Side-chain replacements in a minibinder against RlpA

The starting design was a helical minibinder of 86 residues, modeled with its second, third and fifth helices against the probable endolytic peptidoglycan transglycosylase RlpA from Sphingobacteriaceae. All structures and effects on binding described here were computed, and none has been checked by experiment.

Target sequence: MKYFLLLSFCLVFTQVKAQRSGPSNDPDNIEKTVLATYYHRKFEGRRTSSGVKYRAKQLTAAHRTLPMGTLITVTNPDNGKSVIVKVNDRGPFSKKLAIDLSESAAKQIGIYHKGIASVNLNYTLE

Starting binder sequence: EEREEAFEEMFEILRSGSPMIALVILHQLLRLMKDADFDDEKLDDMSHDELIEALAELAESLSDEQREDLFDMVEDFAEMEREDQQ

In silico complex, binder last:
């Protein structure tokens, strides 16, 4: 393990890097390219499958199978923008679609006006 | 009467649009209704005409609020398609 005294720029990283060294080849880490939609504005205030209300300004998503509370990094490959969303709902119920994003998440990665967009998902199974 | 004319205009918009937009609208409308018994594999196999027919059948059972939600979805997606083609 190489720490700090060599370059002094990894003080913050020592706690994180001590857990693992080298590339992120964690077998529980999943990365895939999928089709995404986002909630229509009429969903505001409707209860999700988790029981909480959908809020367009929160960074959340629907997924068919991932546990509630799972964090997903969603990247738009066309512009490289990313957002982290929390799974709080079930769906979408078409196998052609893997994820429904909140409106704010879709806006942050620049897919709000496309209806359906290809995105990269990155998440860790627990 | 006036309701029937609005439906006809909406379905003309859906027929002129893409099949994927009809799929998204049907999917989202079913989620707003919390239809837990819906078979999602059926959505994947539906043609454009079948999606529109399913929306037409569903619209007959919608409440006034749900019908307004459907009209708003169709109008919003039609605007998106026009902007994409400019």
């Amino acid at each position: 393990m190489k720490y700090f005294l060599l370059l002094s720029f990894c003080l913050v990283f020592t706690q994180v890097k001590a857990q693992r060294s080298g590339p992120s080849n964690d077998p529980d880490n999943i990365e895939k390219t999928v089709l995404a939609t986002y909630y229509h504005r009429k969903f505001e205030g409707r209860r999700t499958s988790s029981g909480v209300k959908y809020r367009a300004k929160q960074l959340t998503a629907a997924h068919r199978t991932l546990p509630m509370g799972t964090l997903i990094t969603v990247t738009n490959p066309d512009n490289g923008k990313s957002v982290i969303v929390k799974v709080n709902d079930r769906g979408p119920f078409s196998k052609k679609l893997a994820i429904d994003l909140s409106e704010s998440a879709a806006k942050q990665i620049g897919i709000y006006h496309k209806g359906i967009a290809s995105v990269n998902l990155n998440y860790t199974l627990e | 009467e006036e309701r029937e004319e609005a439906f006809e205009e909406m379905f003309e918009i859906l027929r002129s649009g893409s099949p994927m937009i009809a799929l998204v609208i049907l999917h989202q409308l079913l989620r707003l209704m919390k239809d837990a018994d819906f078979d999602d594999e059926k959505l994947d196999d539906m043609s454009h005409d079948e999606l529109i027919e399913a929306l037409a059948e569903l619209a007959e059972s919608l409440s006034d609020e749900q019908r307004e939600d459907l009209f708003d979805m169709v109008e919003d997606f039609a605007e998106m398609e026009r902007e994409d083609q400019q």

Helix 2 lay across the target's Tyr39, Phe43, Phe93 and Ile116 and reached its acidic Asp89 and Asp100. Helix 3 met the target loop from Phe93 to Lys96, while helix 5 turned a row of acidic side chains toward the target's His40, Arg41, Lys42 and Arg46. Each round was made from the best design so far and compared with it, and replacements were carried forward only when they ranked better.

1. Gln28 to Glu and Arg31 to Glu, both in helix 2, ranked far worse than the starting design. Gln28 had hydrogen-bonded to the backbone of target Tyr38 and His40, and Arg31 had formed salt bridges with target Asp89 and Asp100. The variant could not be placed reliably. Glutamate lacks glutamine's hydrogen-bond donor, and two new carboxylates near target acids may have been unfavorable, but the pair did not separate these effects.

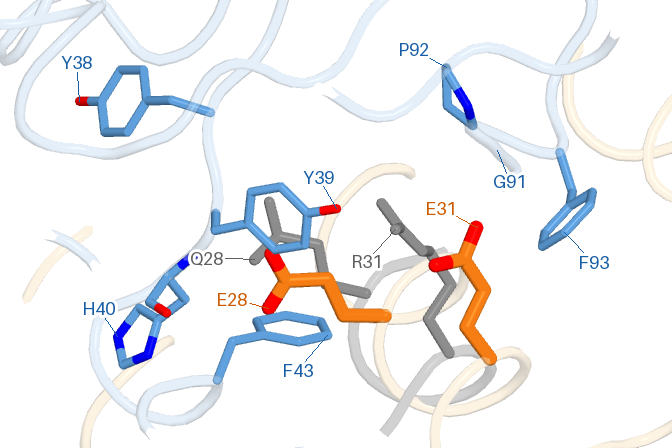
Gln28 to Glu and Arg31 to Glu overlaid on the earlier pose, with old side chains gray, new ones orange and target residues, including Tyr38, His40 and Phe43, blue. Each close-up shows one of several predicted models, with close polar atoms joined by dashes; some don't hold up in repeat predictions, and the text doesn't count them.

2. Leu23 to Val, Glu41 to Pro and Asp72 to Trp were together predicted to be damaging. Leu23 in helix 2 had only grazed the target, but Glu41 in helix 3 had paired with target Lys95, and Asp72 in helix 5 with target Arg41 and Lys42. No dependable arrangement emerged. Removing both charges could have contributed, as could putting a proline into a helix.

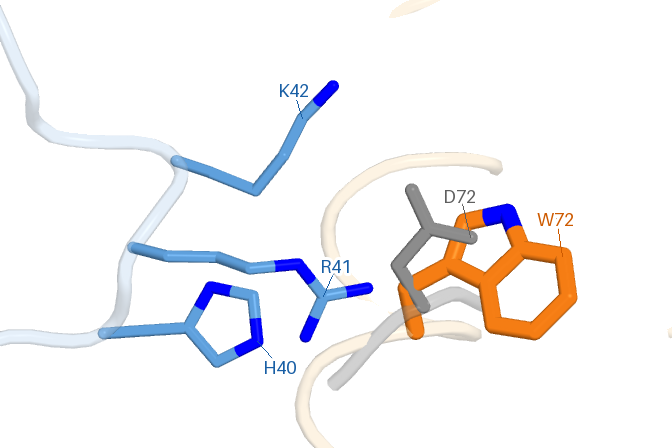
Asp72 to Trp beside target His40, Arg41 and Lys42.

3. Arg31 to Gln with Asp69 to Arg scored far below the starting design. Glutamine could not reproduce the salt bridges of Arg31, and the helix 5 replacement put a positive charge where Asp69 had paired with target Lys42 and Arg46. Repulsion from that basic patch was a plausible cause, although the binding geometry was too uncertain to confirm it.

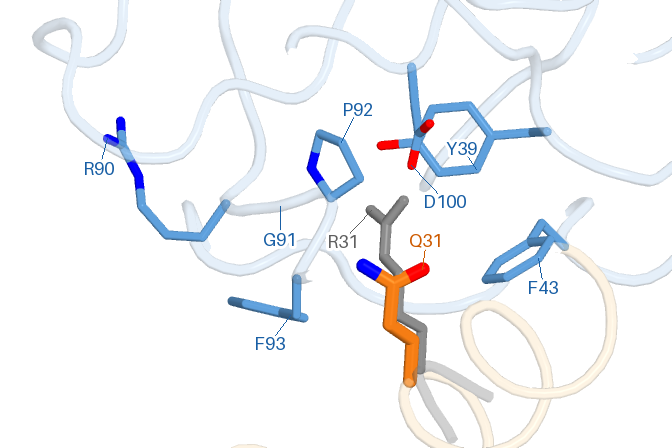
Arg31 to Gln overlaid on the earlier pose, near target Tyr39, Phe43, Phe93 and Asp100.

4. Arg31 to Glu alone was predicted to be tolerated, ranking about level with the starting design. Glutamate still rested against target Phe43 and Phe93, but lost arginine's salt bridges and its hydrogen bonds to target Tyr39 and the Arg90 backbone. Elsewhere, binder Glu41 let go of target Lys95, while binder Ile21, Leu32 and Met80 gained contacts that may have compensated. The large drop in round 1 therefore seemed to come from Gln28 to Glu or from the combination. Arg31 was retained.

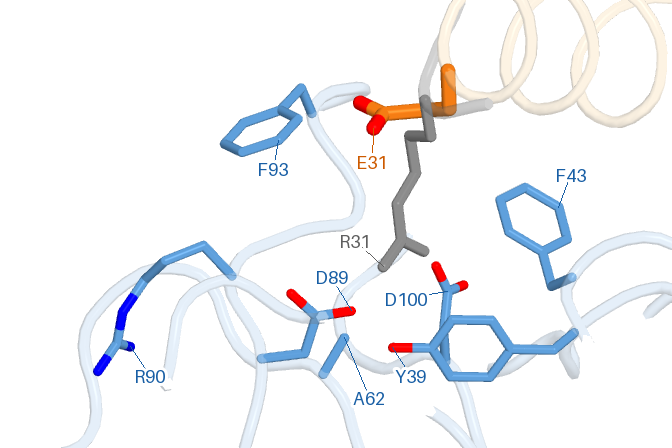
Arg31 to Glu among target Tyr39, Phe43, Asp89, Phe93 and Asp100.

5. Leu23 to Met, Leu43 to Tyr and Phe77 to Ile ranked worse as a group. All three original residues had been marginal to the interface, with Leu23 and helix 3's Leu43 near target Ser94, and helix 5's Phe77 near target Gly115. Such light contacts did not explain the decline, and the variant had no well-defined placement to inspect.

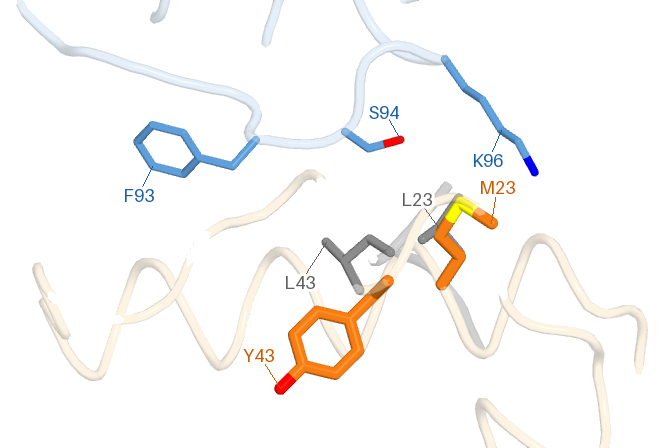
Leu23 to Met and Leu43 to Tyr overlaid on the earlier pose, by target Phe93, Ser94 and Lys96.

6. Combining Glu41 to Met with Asp69 to Glu was predicted to destabilize the complex. Methionine could not keep the salt bridge to target Lys95, while glutamate preserved the charge facing target Lys42 and Arg46 but extended it by one methylene. With the new contacts unresolved, either the lost charge or the altered reach might have been responsible.

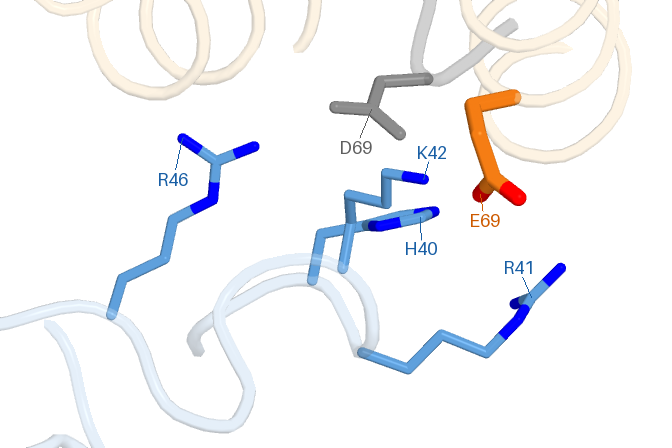
Asp69 to Glu near target His40, Arg41, Lys42 and Arg46.

7. Asp76 to Asn, in helix 5, scored below the starting design. Aspartate had made a hydrogen bond to target His40 and a salt bridge with target Arg41. The variant's position on the target was uncertain, but because asparagine is nearly the same size and neutral, this single replacement suggested that the carboxylate itself mattered.

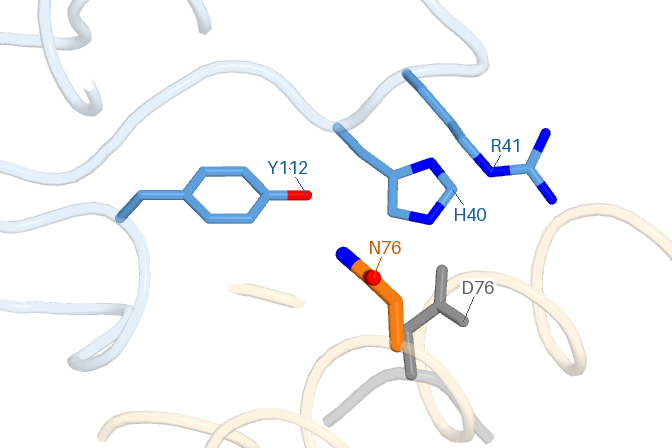
Asp76 to Asn with target His40, Arg41 and Tyr112.

8. Met20 to Glu, in helix 2, left the ranking essentially unchanged. Both side chains lay against target Ile116, glutamate presumably through its methylene groups. Binder Leu32 gained a backbone hydrogen bond to target Arg46, while binder Arg31 lost its contact with target Phe93 and binder Glu41 lost its salt bridge. Met20 stayed.

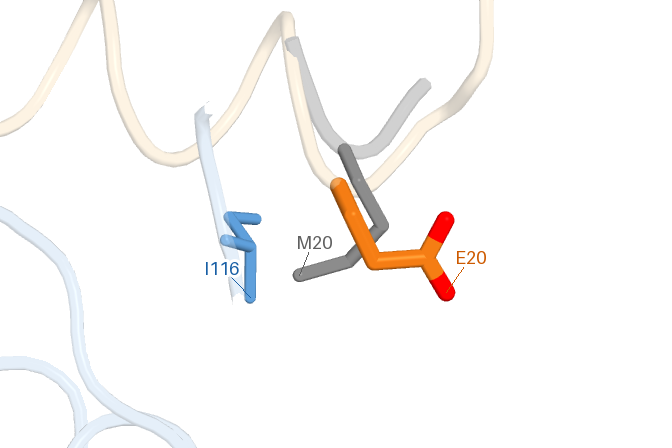
Met20 to Glu next to target Ile116.

9. Met20 to Arg and Leu32 to Asn, both in helix 2, were predicted to be damaging. Met20 had touched target Ile116, and Leu32 had nestled against target Lys42, Phe43 and Arg46. The model gave no trustworthy new contacts. A small polar amide probably covered the phenylalanine less well than leucine, though the arginine could also have been at fault.

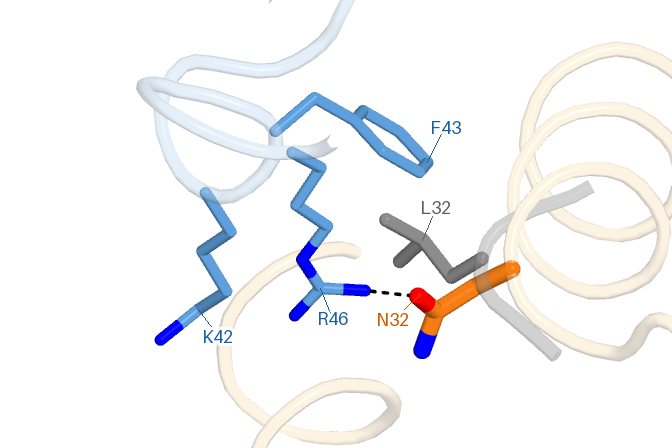
Leu32 to Asn beside target Lys42, Phe43 and Arg46.

10. Met73 to Ile, Met80 to Ile and Asp84 to Asn, all in helix 5, ranked better and gave a new best design so far. Ile73 kept methionine's contact with target His40. Positions 80 and 84 had only brushed the target, but Ile80 now leaned on its His113 and Lys114, and Asn84 hydrogen-bonded to their backbone. An amide can donate hydrogen bonds that aspartate cannot, so firmer anchoring of this end of the helix was a likely explanation, though no replacement was isolated. The gain came even as binder Arg31 lost its hydrogen bonds to target Tyr39 and Arg90 and its contact with target Phe93.

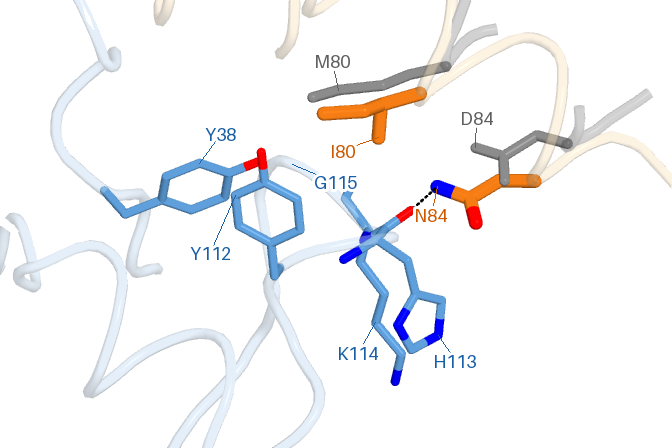
Met80 to Ile and Asp84 to Asn near target Tyr112, His113, Lys114 and Gly115.

11. Ile21 to Ala with Asp44 to Asn scored below the round 10 design. Asp44 in helix 3 had hydrogen-bonded to target Ser94 and the Lys95 backbone, whereas asparagine merely skimmed target Lys96. Ala21 in helix 2 lost isoleucine's faint contact with target Ile116. The larger structural change was at position 44, suggesting that this loop preferred a carboxylate as hydrogen-bond acceptor, although a cost from alanine could not be excluded.

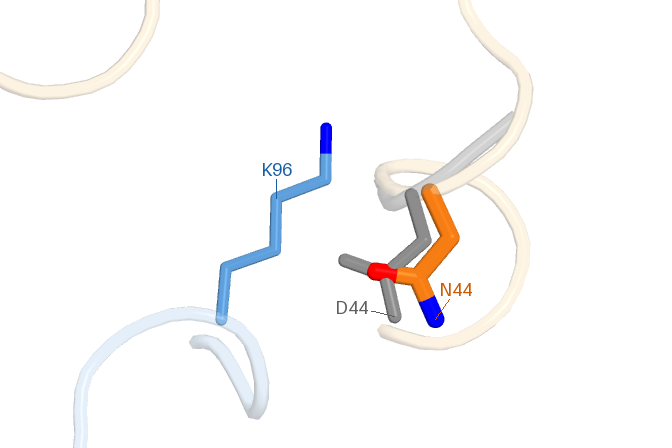
Asp44 to Asn near target Lys96, with the old binder overlaid on the new pose.

12. Asp72 to Leu and Phe77 to Val were predicted to destabilize the complex severely. In the best design so far, Asp72 formed a salt bridge with target Lys42, and Phe77 had settled against target Tyr38, His40 and Gly115. The variant found no convincing placement. Helix 5 had given up both a complementary charge and a broad aromatic surface, and either loss may have mattered.

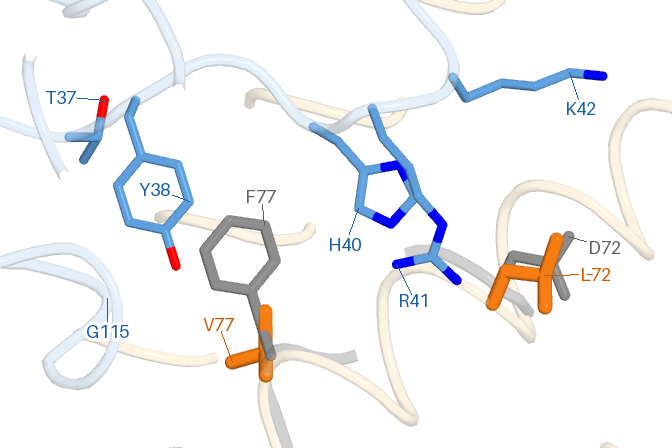
Asp72 to Leu and Phe77 to Val with target Tyr38, His40, Lys42 and Gly115.

13. His27 to Asn, in helix 2, scored far above the best design so far and was carried forward. In the round 10 design, histidine had touched target Pro92 and Leu97 but no longer made the hydrogen bonds seen at the start. Asparagine kept the packing and restored the bonds to target Asp100 and the Phe93 backbone. Binder Arg31 also regained contact with target Phe93 and the Arg90 backbone, and binder Glu41 paired with target Lys95, although binder Asp40 slipped off target Phe93. The compact amide apparently fitted these polar partners better than the imidazole ring.

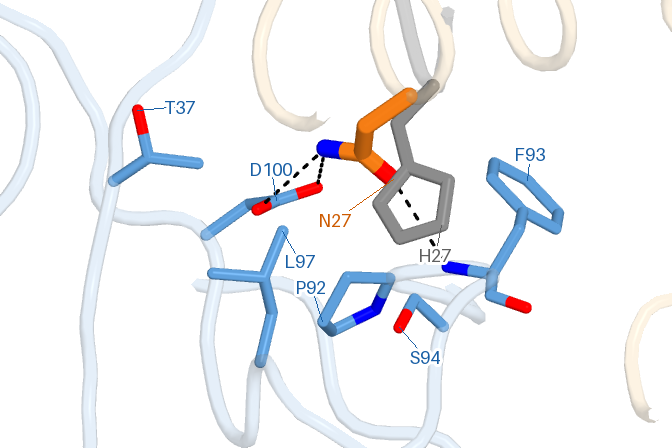
His27 to Asn among target Pro92, Phe93, Leu97 and Asp100.

14. Phe11 to Met and Met20 to Leu were predicted to be advantageous, and both were kept. Position 11 in helix 1 had no persistent target contact before or after, and Leu20 met target Ile116 as methionine had. The contacts thus offered no explanation. A closer hydrophobic fit or a change within the binder's own fold remained possible.

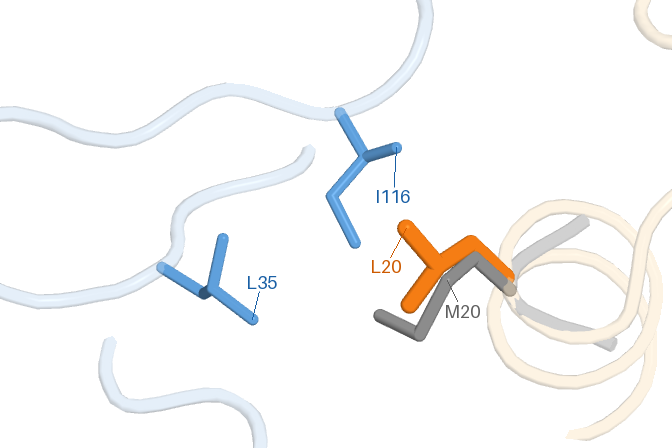
Met20 to Leu beside target Leu35 and Ile116.

15. Ala6 to Gly and Asp40 to Met were predicted to be tolerated, ranking about even with the round 14 design, and were not adopted. Position 6 in helix 1 made no lasting contact with the target. At position 40 in helix 3, aspartate and methionine both lay against target Phe93, which suggested that this contact did not depend on charge.

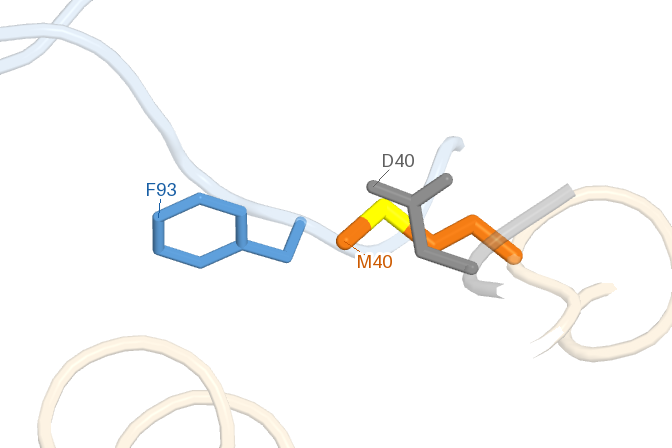
Asp40 to Met next to target Phe93.

16. Leu23 to Phe, Leu43 to Trp and Phe77 to Leu ranked far worse than the best design so far. By then Leu23 rested on target Lys96 and Leu97, and phenylalanine kept only the lysine contact. Trp43 lost leucine's contact with target Ser94, Leu77 no longer engaged target Tyr38, His40 or Gly115, and binder Gln28 came away from target Phe43. Extra bulk along one loop and too little at position 77 may both have disturbed the fit.

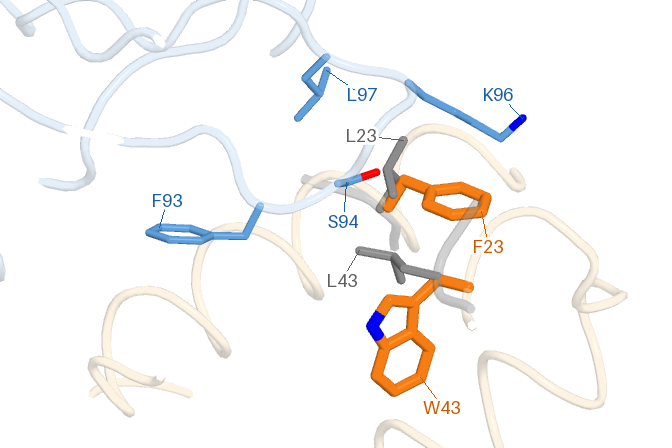
Leu23 to Phe and Leu43 to Trp along target Phe93, Ser94, Lys96 and Leu97.

The best design overall was that of round 14, which ranked far better than the start and had a confidently predicted interface. It carried Phe11 to Met, Met20 to Leu, His27 to Asn, Met73 to Ile, Met80 to Ile and Asp84 to Asn.

Final binder sequence: EEREEAFEEMMEILRSGSPLIALVILNQLLRLMKDADFDDEKLDDMSHDELIEALAELAESLSDEQREDLFDIVEDFAEIERENQQ

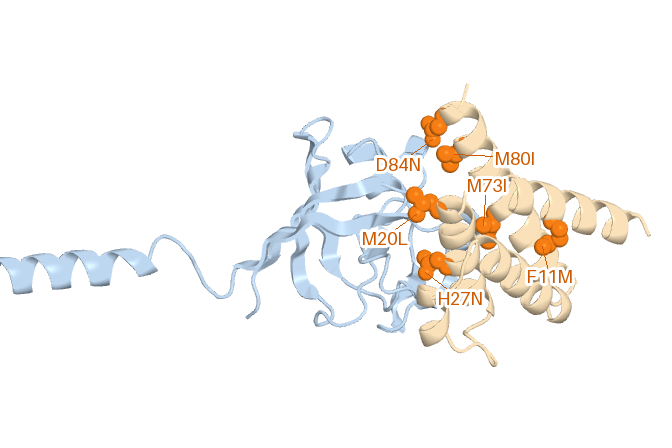
The whole final complex, with the target pale blue, the binder pale orange and side chains that differ from the start as orange spheres.

On binder helix 2, the predictions favored amides surrounded by hydrophobic packing. Asn27, bonded to target Asp100 and the Phe93 backbone, was the only gain traced to a single replacement. Gln28 held the backbone of target Tyr38 and His40, Leu20 and Val24 covered target Ile116, and Leu32 covered target Phe43. Binder Arg31 was richly connected yet accepted glutamate, so an extensive network did not make a residue indispensable. Binder positions 20 and 40 also tolerated a change of charge.

On the flanking helices, the predictions favored carboxylates at binder positions 69, 72 and 76, facing target His40, Arg41 and Lys42, with the clearest evidence for Asp76. Grouped replacements gave more tentative support to Asp44 beside target Ser94 and Lys95, Phe77 against target Tyr38 and His40, and Ile80 and Asn84 near target His113 and Lys114. The changes to avoid, mostly judged in combination, were neutralizing or reversing those acids, placing glutamate at both 28 and 31, making position 32 polar, shrinking Phe77, and putting large aromatic side chains at 23 and 43.